# Design review: a minibinder against a Helicase/UvrB N-terminal domain-containing protein

The target was a Helicase/UvrB N-terminal domain-containing protein from Actinomycetota, possibly a single domain of the full protein.

Target sequence: MSLIAIDGRAGAGKTTLAASIFEELSAENTVAVIHMDDLYDGWENALSERLTQTLESIVKSHQNKVSFEIDIFNWQSMSFDSKRVMHPVDILILEGVGAGQKVVRDAGATLYWLDIDAEVGIQRVLNRDGNQIALQMKQWQIAQEIHFLRDKTRENAEHIQSSPA

Starting binder, 63 residues: MINWGNLTTEELIKILKEMLEAKESGDTEKYNELFEELKKVFEKTPGPDGPSDIQIIREYFAQ

The site centred on a helical stretch of the target, where hydrophobic I142, A143, I146 and L149 lay between K138 and R150. The starting binder covered it with helices 1 and 3, while its N-terminal loop reached target E119, I122 and K138.

All structures and binding effects here were predicted by a model, and none is an experimental finding. Each mutant was built from, and compared with, the best design up to that point, called the parent.

## 1. I2L, L12E and L20F

In the binder's N-terminal loop, I2 rested against target I122, M137 and K138. In helix 1, L12 grazed target I142, and L20 met target L149 and R150. The prediction flagged these edits for a possible large affinity loss.

The mutant could not be placed reliably, and the parent was kept. Putting a charge at position 12, near hydrophobic surface, was a plausible cause, but the three effects could not be separated.

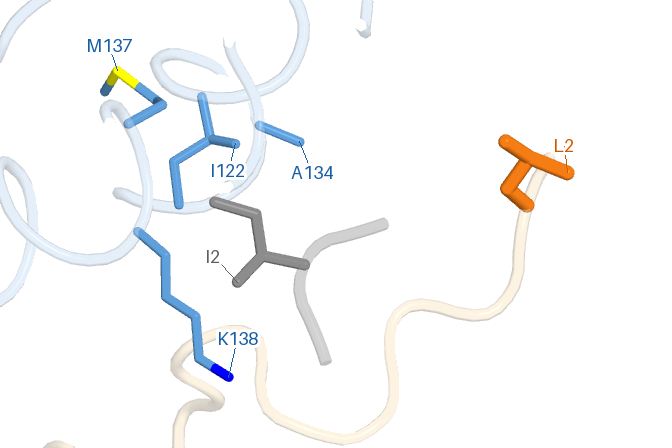
I2L overlaid on the parent's pose near target I122, M137 and K138, with the old side chain gray, the new one orange and target residues blue. Throughout, dashed lines are the polar contacts of just the one model drawn; the text counts only contacts that most of the models share.

## 2. W4S and Y60V

Binder loop residue W4 lay against target K138, Q141 and I142. Y60, in helix 3, covered target A143 and I146 and hydrogen-bonded through its backbone to target R150. Per the model, the pair probably impaired recognition of the target severely.

No dependable pose emerged, and both edits were dropped. Exchanging two large aromatics for small side chains probably removed too much packing surface.

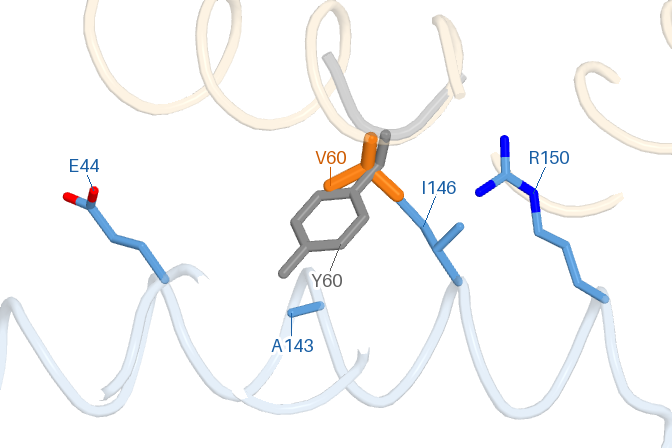
Y60V with target E44, A143, I146 and R150.

## 3. S52K and E59K

The binder was changed at two helix 3 positions: S52, which brushed target Q139, and E59, which had no lasting target contact. What followed for predicted binding was a large enhancement, and this mutant became the parent.

K59 formed a salt bridge with target E44 and a hydrogen bond to target N45, while K52 found no stable partner. Replacing an acid with a base beside an acidic target loop was the likely benefit, although E59K was never tried alone.

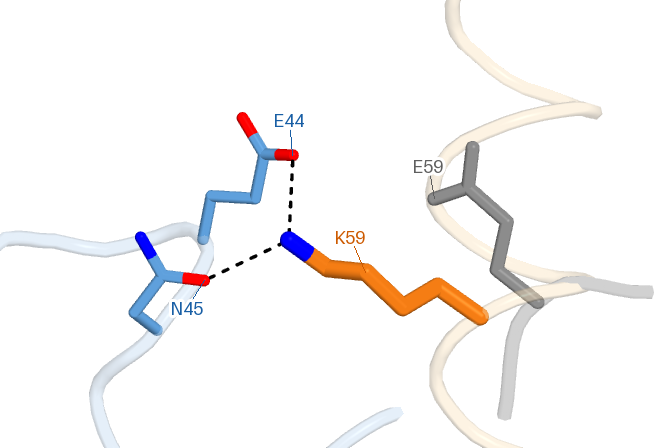
E59K with target E44 and N45.

## 4. M1S and I56T

Binder M1 only skimmed target E119, Q123 and L126, whereas I56, in helix 3, sat against target E44 and Q139. With the parent as the baseline, the edits sharply lowered predicted affinity and were discarded.

S1 remained peripheral. T56 hydrogen-bonded to target Q139 and touched I142, but binder L12 and L16 lost their packing against that isoleucine. The new polar bond may not have repaid the loss of hydrophobic bulk.

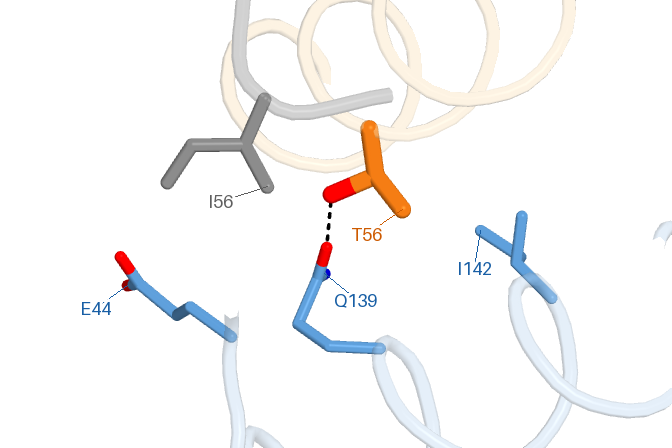
I56T with target E44, Q139 and I142.

## 5. L20V, D53Q and I57V

Binder L20, in helix 1, contacted target I146 and L149. In helix 3, D53 had no persistent contact in this parent, and I57 leaned on target I142. Computationally, the mutant bound favorably compared with the parent, and all three edits were carried forward.

V20 met target L149 and R150, Q53 packed against target I142, and V57 touched the target only lightly. Salt bridges appeared from binder E24 to target K152 and from binder D49 to target K138. The smaller valines may have let the helices settle differently.

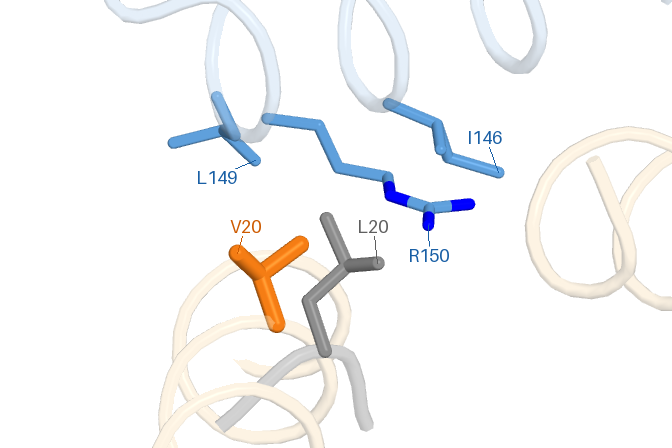
L20V with target I146, L149 and R150.

## 6. K23N, K59E and F61Y

Binder K23, in helix 1, had no regular target partner. In helix 3, K59 hydrogen-bonded to target N45, while F61 covered target I146 and made a backbone hydrogen bond to target R150. The model's flag on this set was a possible large loss of affinity, so the parent stayed.

Neither N23 nor E59 engaged the target, and Y61 kept its packing but lost the backbone bond. Binder Y60 and Q63 also lost hydrogen bonds to the target backbone at E44 and L47. Repulsion between E59 and target E44 plausibly loosened this region, though the tyrosine could have contributed.

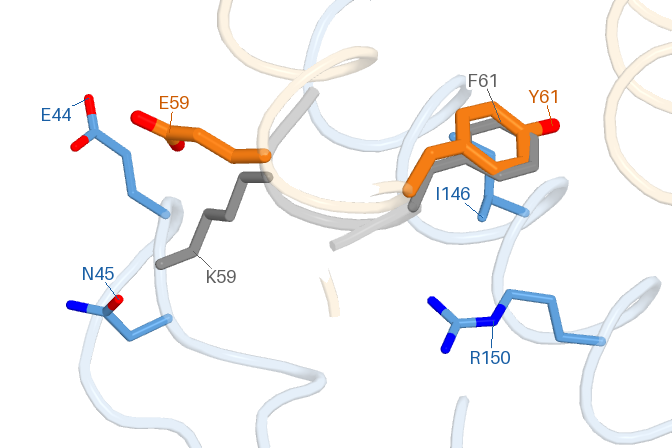
F61Y and K59E with target E44, N45, I146 and R150.

## 7. T9L and D49E

Binder T9, in helix 1, hydrogen-bonded to target E119. Binder D49, in helix 3, touched target L135 and paired with target K138. Per the model, the edits probably enhanced recognition, and the mutant became the new parent.

L9 gave up the hydrogen bond and nestled against target A118, E119 and Q141, while binder E49 preserved the aspartate's contacts. Binder W4 gained a hydrogen bond to the backbone of target K138. Broader packing at position 9 seemed the likelier explanation, though the longer acid may have helped.

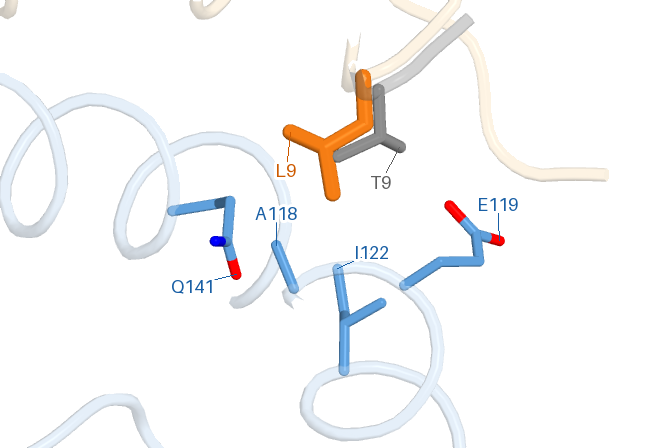
T9L with target A118, E119, I122 and Q141.

## 8. L9T, Q53D and K59E

Three reversions changed the binder: at L9, which contacted target A118, E119 and Q141; at Q53, which met target I142; and at K59, which engaged target E44 and N45. The computed consequence for binding was severe impairment, and none was kept.

T9 recovered its hydrogen bond to target E119, and D53 formed a salt bridge with target K138, but E59 lost hold of the target loop. The restored polar pairs apparently could not offset narrower packing at position 9 and an acid near target E44.

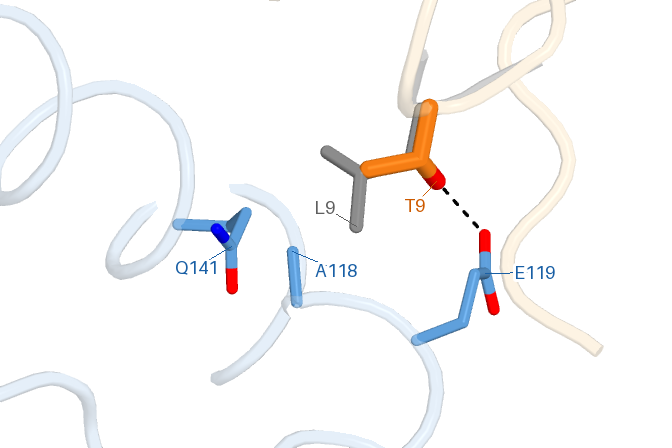
L9T with target A118, E119 and Q141.

## 9. I2T and E36D

Binder loop residue I2 lay on target I122 and K138, while E36, in helix 2, made no sustained target contact. Against the parent, the edits kept predicted affinity near baseline and were not adopted.

T2 retained both contacts and added hydrogen bonds to target E119, and D36 stayed out of the interface. Hydrogen bonds at an interface edge compete with water, which may explain why these brought no clear gain.

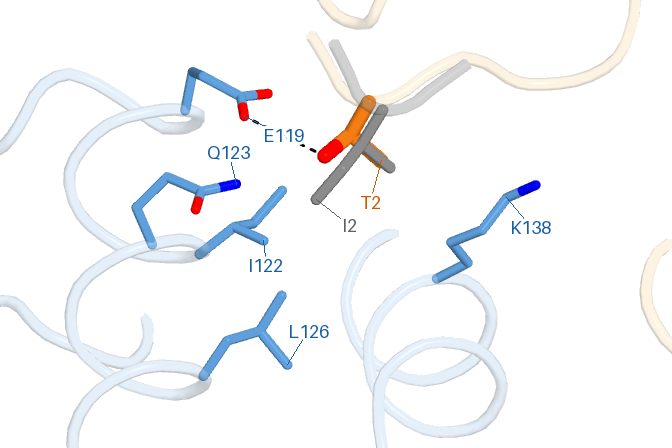
I2T with target E119, I122, Q123, L126 and K138.

## 10. L12F and Q63D

Binder L12, in helix 1, just reached target I142. The binder's C-terminal Q63 touched target S48 and hydrogen-bonded with target R150 and the backbone of target L47. In the computation, this mutant bound unfavorably compared with the parent and was set aside.

F12 packed against target I142, and D63 traded the glutamine's loop contacts for a salt bridge with target R150. Binder L9 lost target Q141, and binder I56 lost target A143. Either the bulkier ring or the released loop could have shifted the fit.

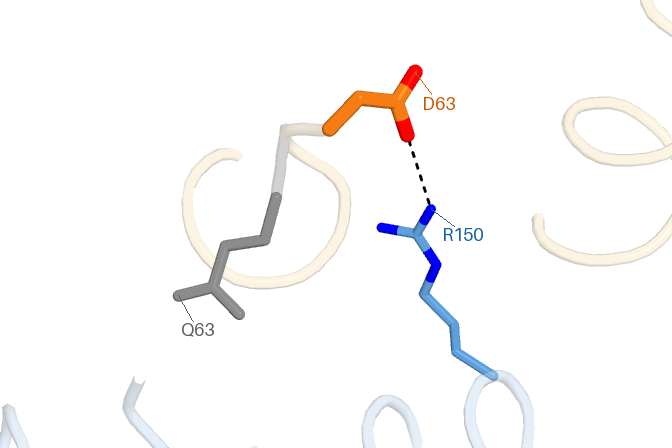
Q63D beside target R150, with the parent overlaid on the mutant's pose.

## 11. I2V and K52L

Binder I2 contacted target I122 and K138. K52, in helix 3, by now formed a salt bridge with target E44 and rested on target Q139. The prediction flagged the pair as possibly neutral for affinity, and the parent was retained.

V2 kept both contacts, and L52 kept the packing without the salt bridge. That bridge therefore looked dispensable, supporting K59 as the more important lysine from mutant 3.

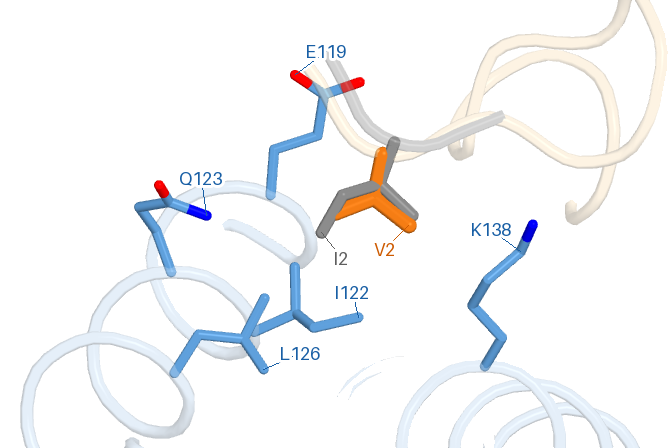
I2V with target E119, I122, Q123, L126 and K138.

## 12. L9I and L12S

Both edits fell in binder helix 1, where L9 spanned target A118, E119 and Q141 and L12 grazed target I142. According to the model, they probably impaired recognition greatly, and they were rejected.

I9 reached only target E119, S12 made no stable contact, and binder residues 2 to 4 lost interactions with target K138. Binder E10 also came close to the like charge of target E119. Isoleucine's branching near the backbone may have fitted poorly, or serine may have removed support for the helix and adjoining loop.

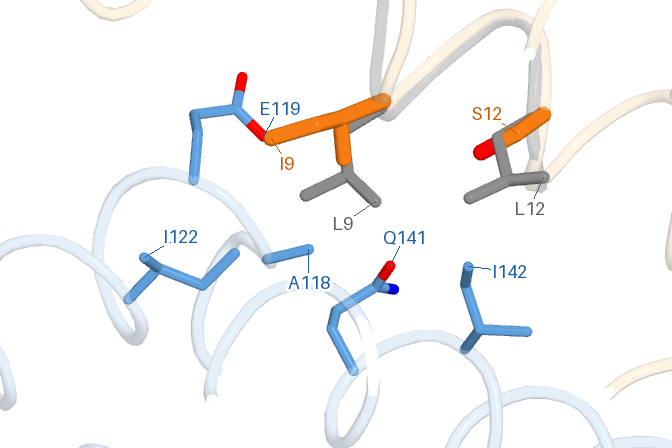
L9I and L12S with target A118, E119, I122, Q141 and I142.

## 13. F42L, K52Y and F61L

The binder was altered at F42 in helix 2, which touched target I142, and at two helix 3 positions: K52, beside target E44 and Q139, and F61, against target I146 and R150. What followed in the model was heavily impaired binding, so the parent stood.

L42 no longer reached the target, and L61 kept target I146 but lost R150. Y52 hydrogen-bonded to target E44. Since position 52 had tolerated leucine, the two lost phenylalanine rings were the stronger suspects.

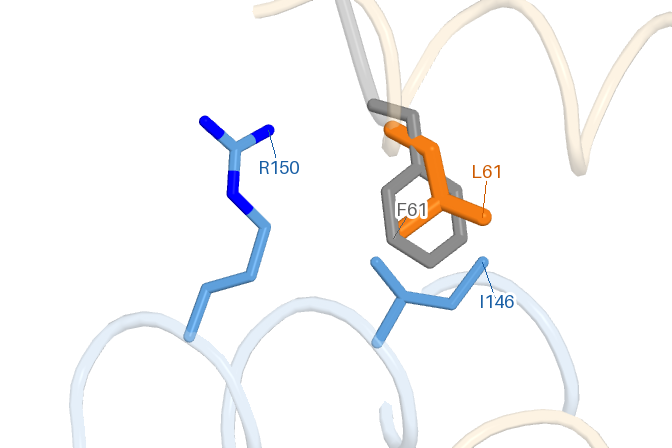
F61L with target I146 and R150.

## 14. L12W, I13V and A62D

In binder helix 1, L12 skimmed target I142 and I13 lay on target E145. A62, in helix 3, brushed target R150. Relative to the parent, these edits lowered modelled affinity steeply and were dropped.

W12 packed against target I142, while V13 and D62 kept their predecessors' contacts. Binder W4 lost its hydrogen bond to target K138, and binder Q63 left target S48. These modest changes did not explain so large a loss, although tryptophan may have crowded the binder's interior.

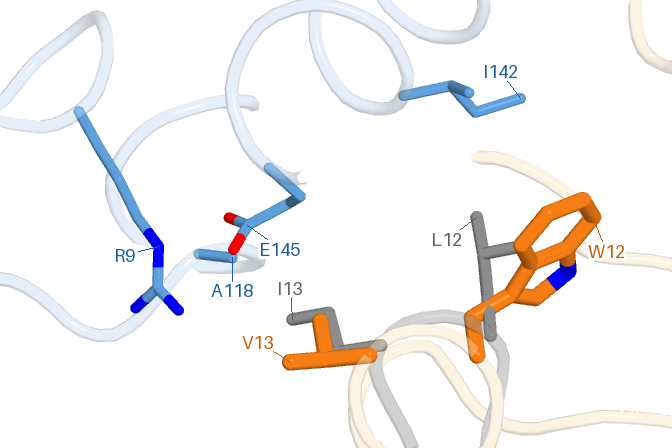
I13V and L12W with target R9, A118, I142 and E145.

## 15. I2E, K52I and K59R

Binder I2 sat against target I122 and K138. In helix 3, K52 engaged target E44 and Q139, and K59 engaged target E44 and N45. Computationally, the mutant bound less favorably than the parent and was not taken further.

E2 disengaged, I52 kept only target Q139, and R59 kept only the hydrogen bond to target N45. Binder Q63 also lost target L47 and S48. A carboxylate probably suited the surface at target I122 poorly, and arginine may not have reproduced lysine's fit.

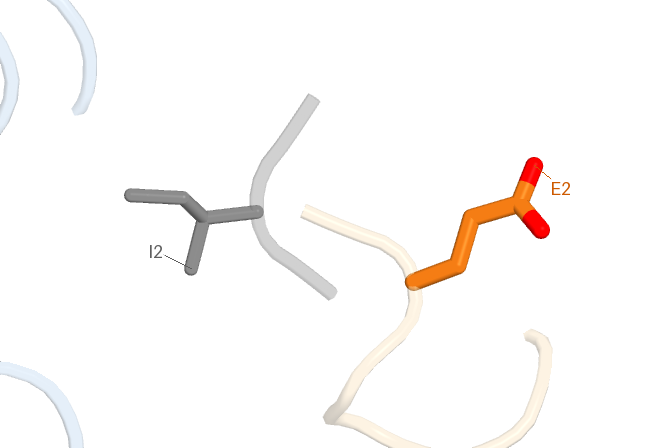
I2E, with the parent overlaid on the mutant's pose and no target residue near enough to draw.

## 16. W4F and Q53L

Binder loop residue W4 covered target I122, K138, Q141 and I142 and hydrogen-bonded to the K138 backbone. Q53, in helix 3, met target I142. The model flagged these edits as possibly making no difference to affinity, and the parent remained.

F4 lost the hydrogen bond and target I122 but kept the other packing, while L53 spread across target K138, Q139 and I142. An aromatic ring may have been sufficient at position 4, or the leucine may have compensated for a loss there.

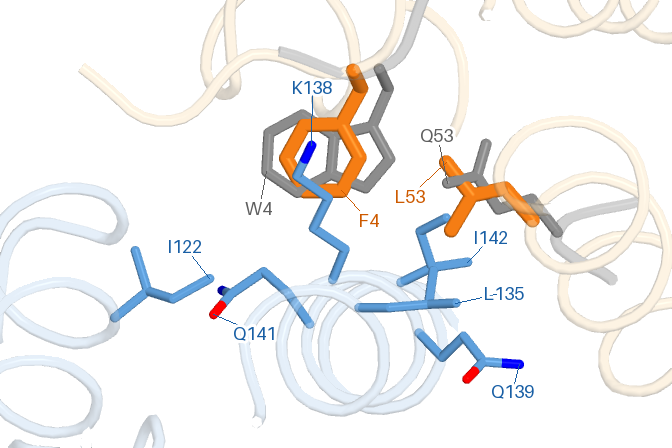
W4F and Q53L with target I122, L135, K138, Q139, Q141 and I142.

## 17. I56N, V57S and Q63M

In binder helix 3, I56 covered target I142 and A143, and V57 contacted target I146. Terminal Q63 engaged target L47, S48 and R150. Per the model, the edits probably did severe damage to recognition, and they were discarded.

No trustworthy pose was obtained. Two polar side chains facing the hydrophobic centre of the site were the likely problem, and methionine could not have replaced glutamine's side-chain hydrogen bonding.

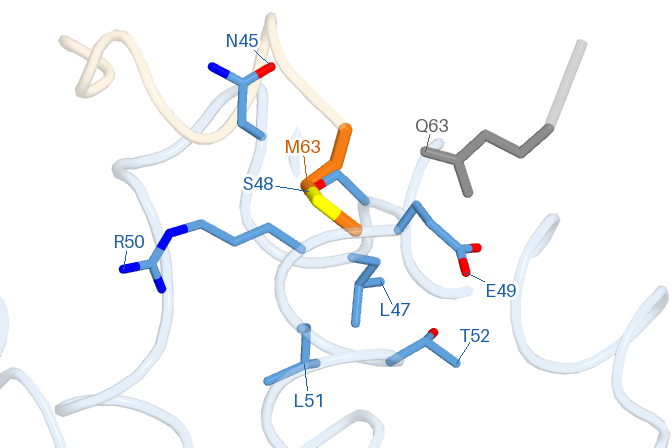
Q63M overlaid on the parent's pose, near target residues including N45, L47 and S48.

## 18. E10S and K17R

Binder helix 1 was changed at E10, which had no settled target contact, and K17, which lay along target L149. The predicted result for binding was essentially no net effect, so the parent was kept.

S10 brushed target E119, and R17 stayed against target L149. Lysine and arginine both have long aliphatic stems, which probably served equally well here.

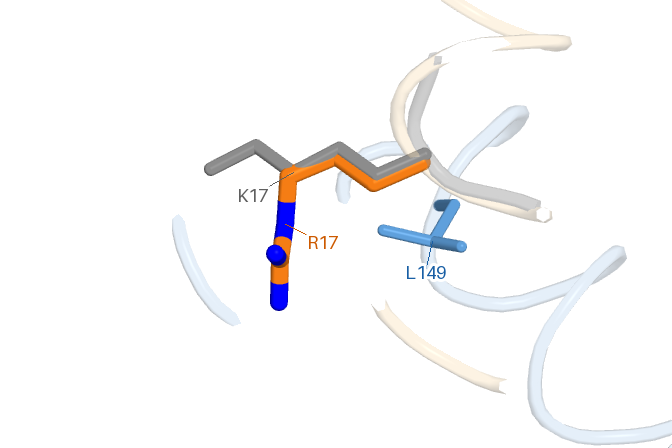
K17R with target L149.

## The best design and what the predictions favored

Mutant 7 was the best design overall, with far better predicted binding than the start and a confidently modelled interface. It carried T9L, L20V, D49E, S52K, D53Q, I57V and E59K.

Final sequence: MINWGNLTLEELIKILKEMVEAKESGDTEKYNELFEELKKVFEKTPGPEGPKQIQIVRKYFAQ

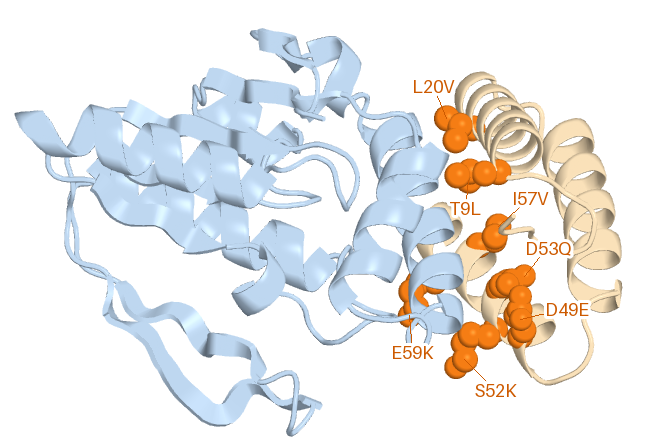
The final complex, with the target pale blue, the binder pale orange and side chains that differ from the start as orange spheres.

Because every mutant combined edits, preferences at single positions remained inferences. The predictions favored hydrophobic cover over target I142, A143 and I146, supplied by aromatics at binder positions 4, 42, 60 and 61 and aliphatic side chains at 16, 56 and 57. On either side, they favored binder L9 against target A118, E119 and Q141, and a compact binder V20 against target L149 and R150.

At the target's E44 to S48 loop, they favored lysine at binder position 59, with Y60 and Q63 hydrogen-bonding to the target backbone. Binder E24 and E49 supplied acidic partners for target K152 and K138.

Binder positions 10, 17, 36, 52 and 53 accepted some substitution, and position 2 accepted valine or threonine. The predictions argued against an acid at 59, polar residues at 56 and 57, and non-aromatic replacements for the interface rings. They also favored leaving binder L12 alone: it made little contact with the target, yet every mutant that changed it fared worse.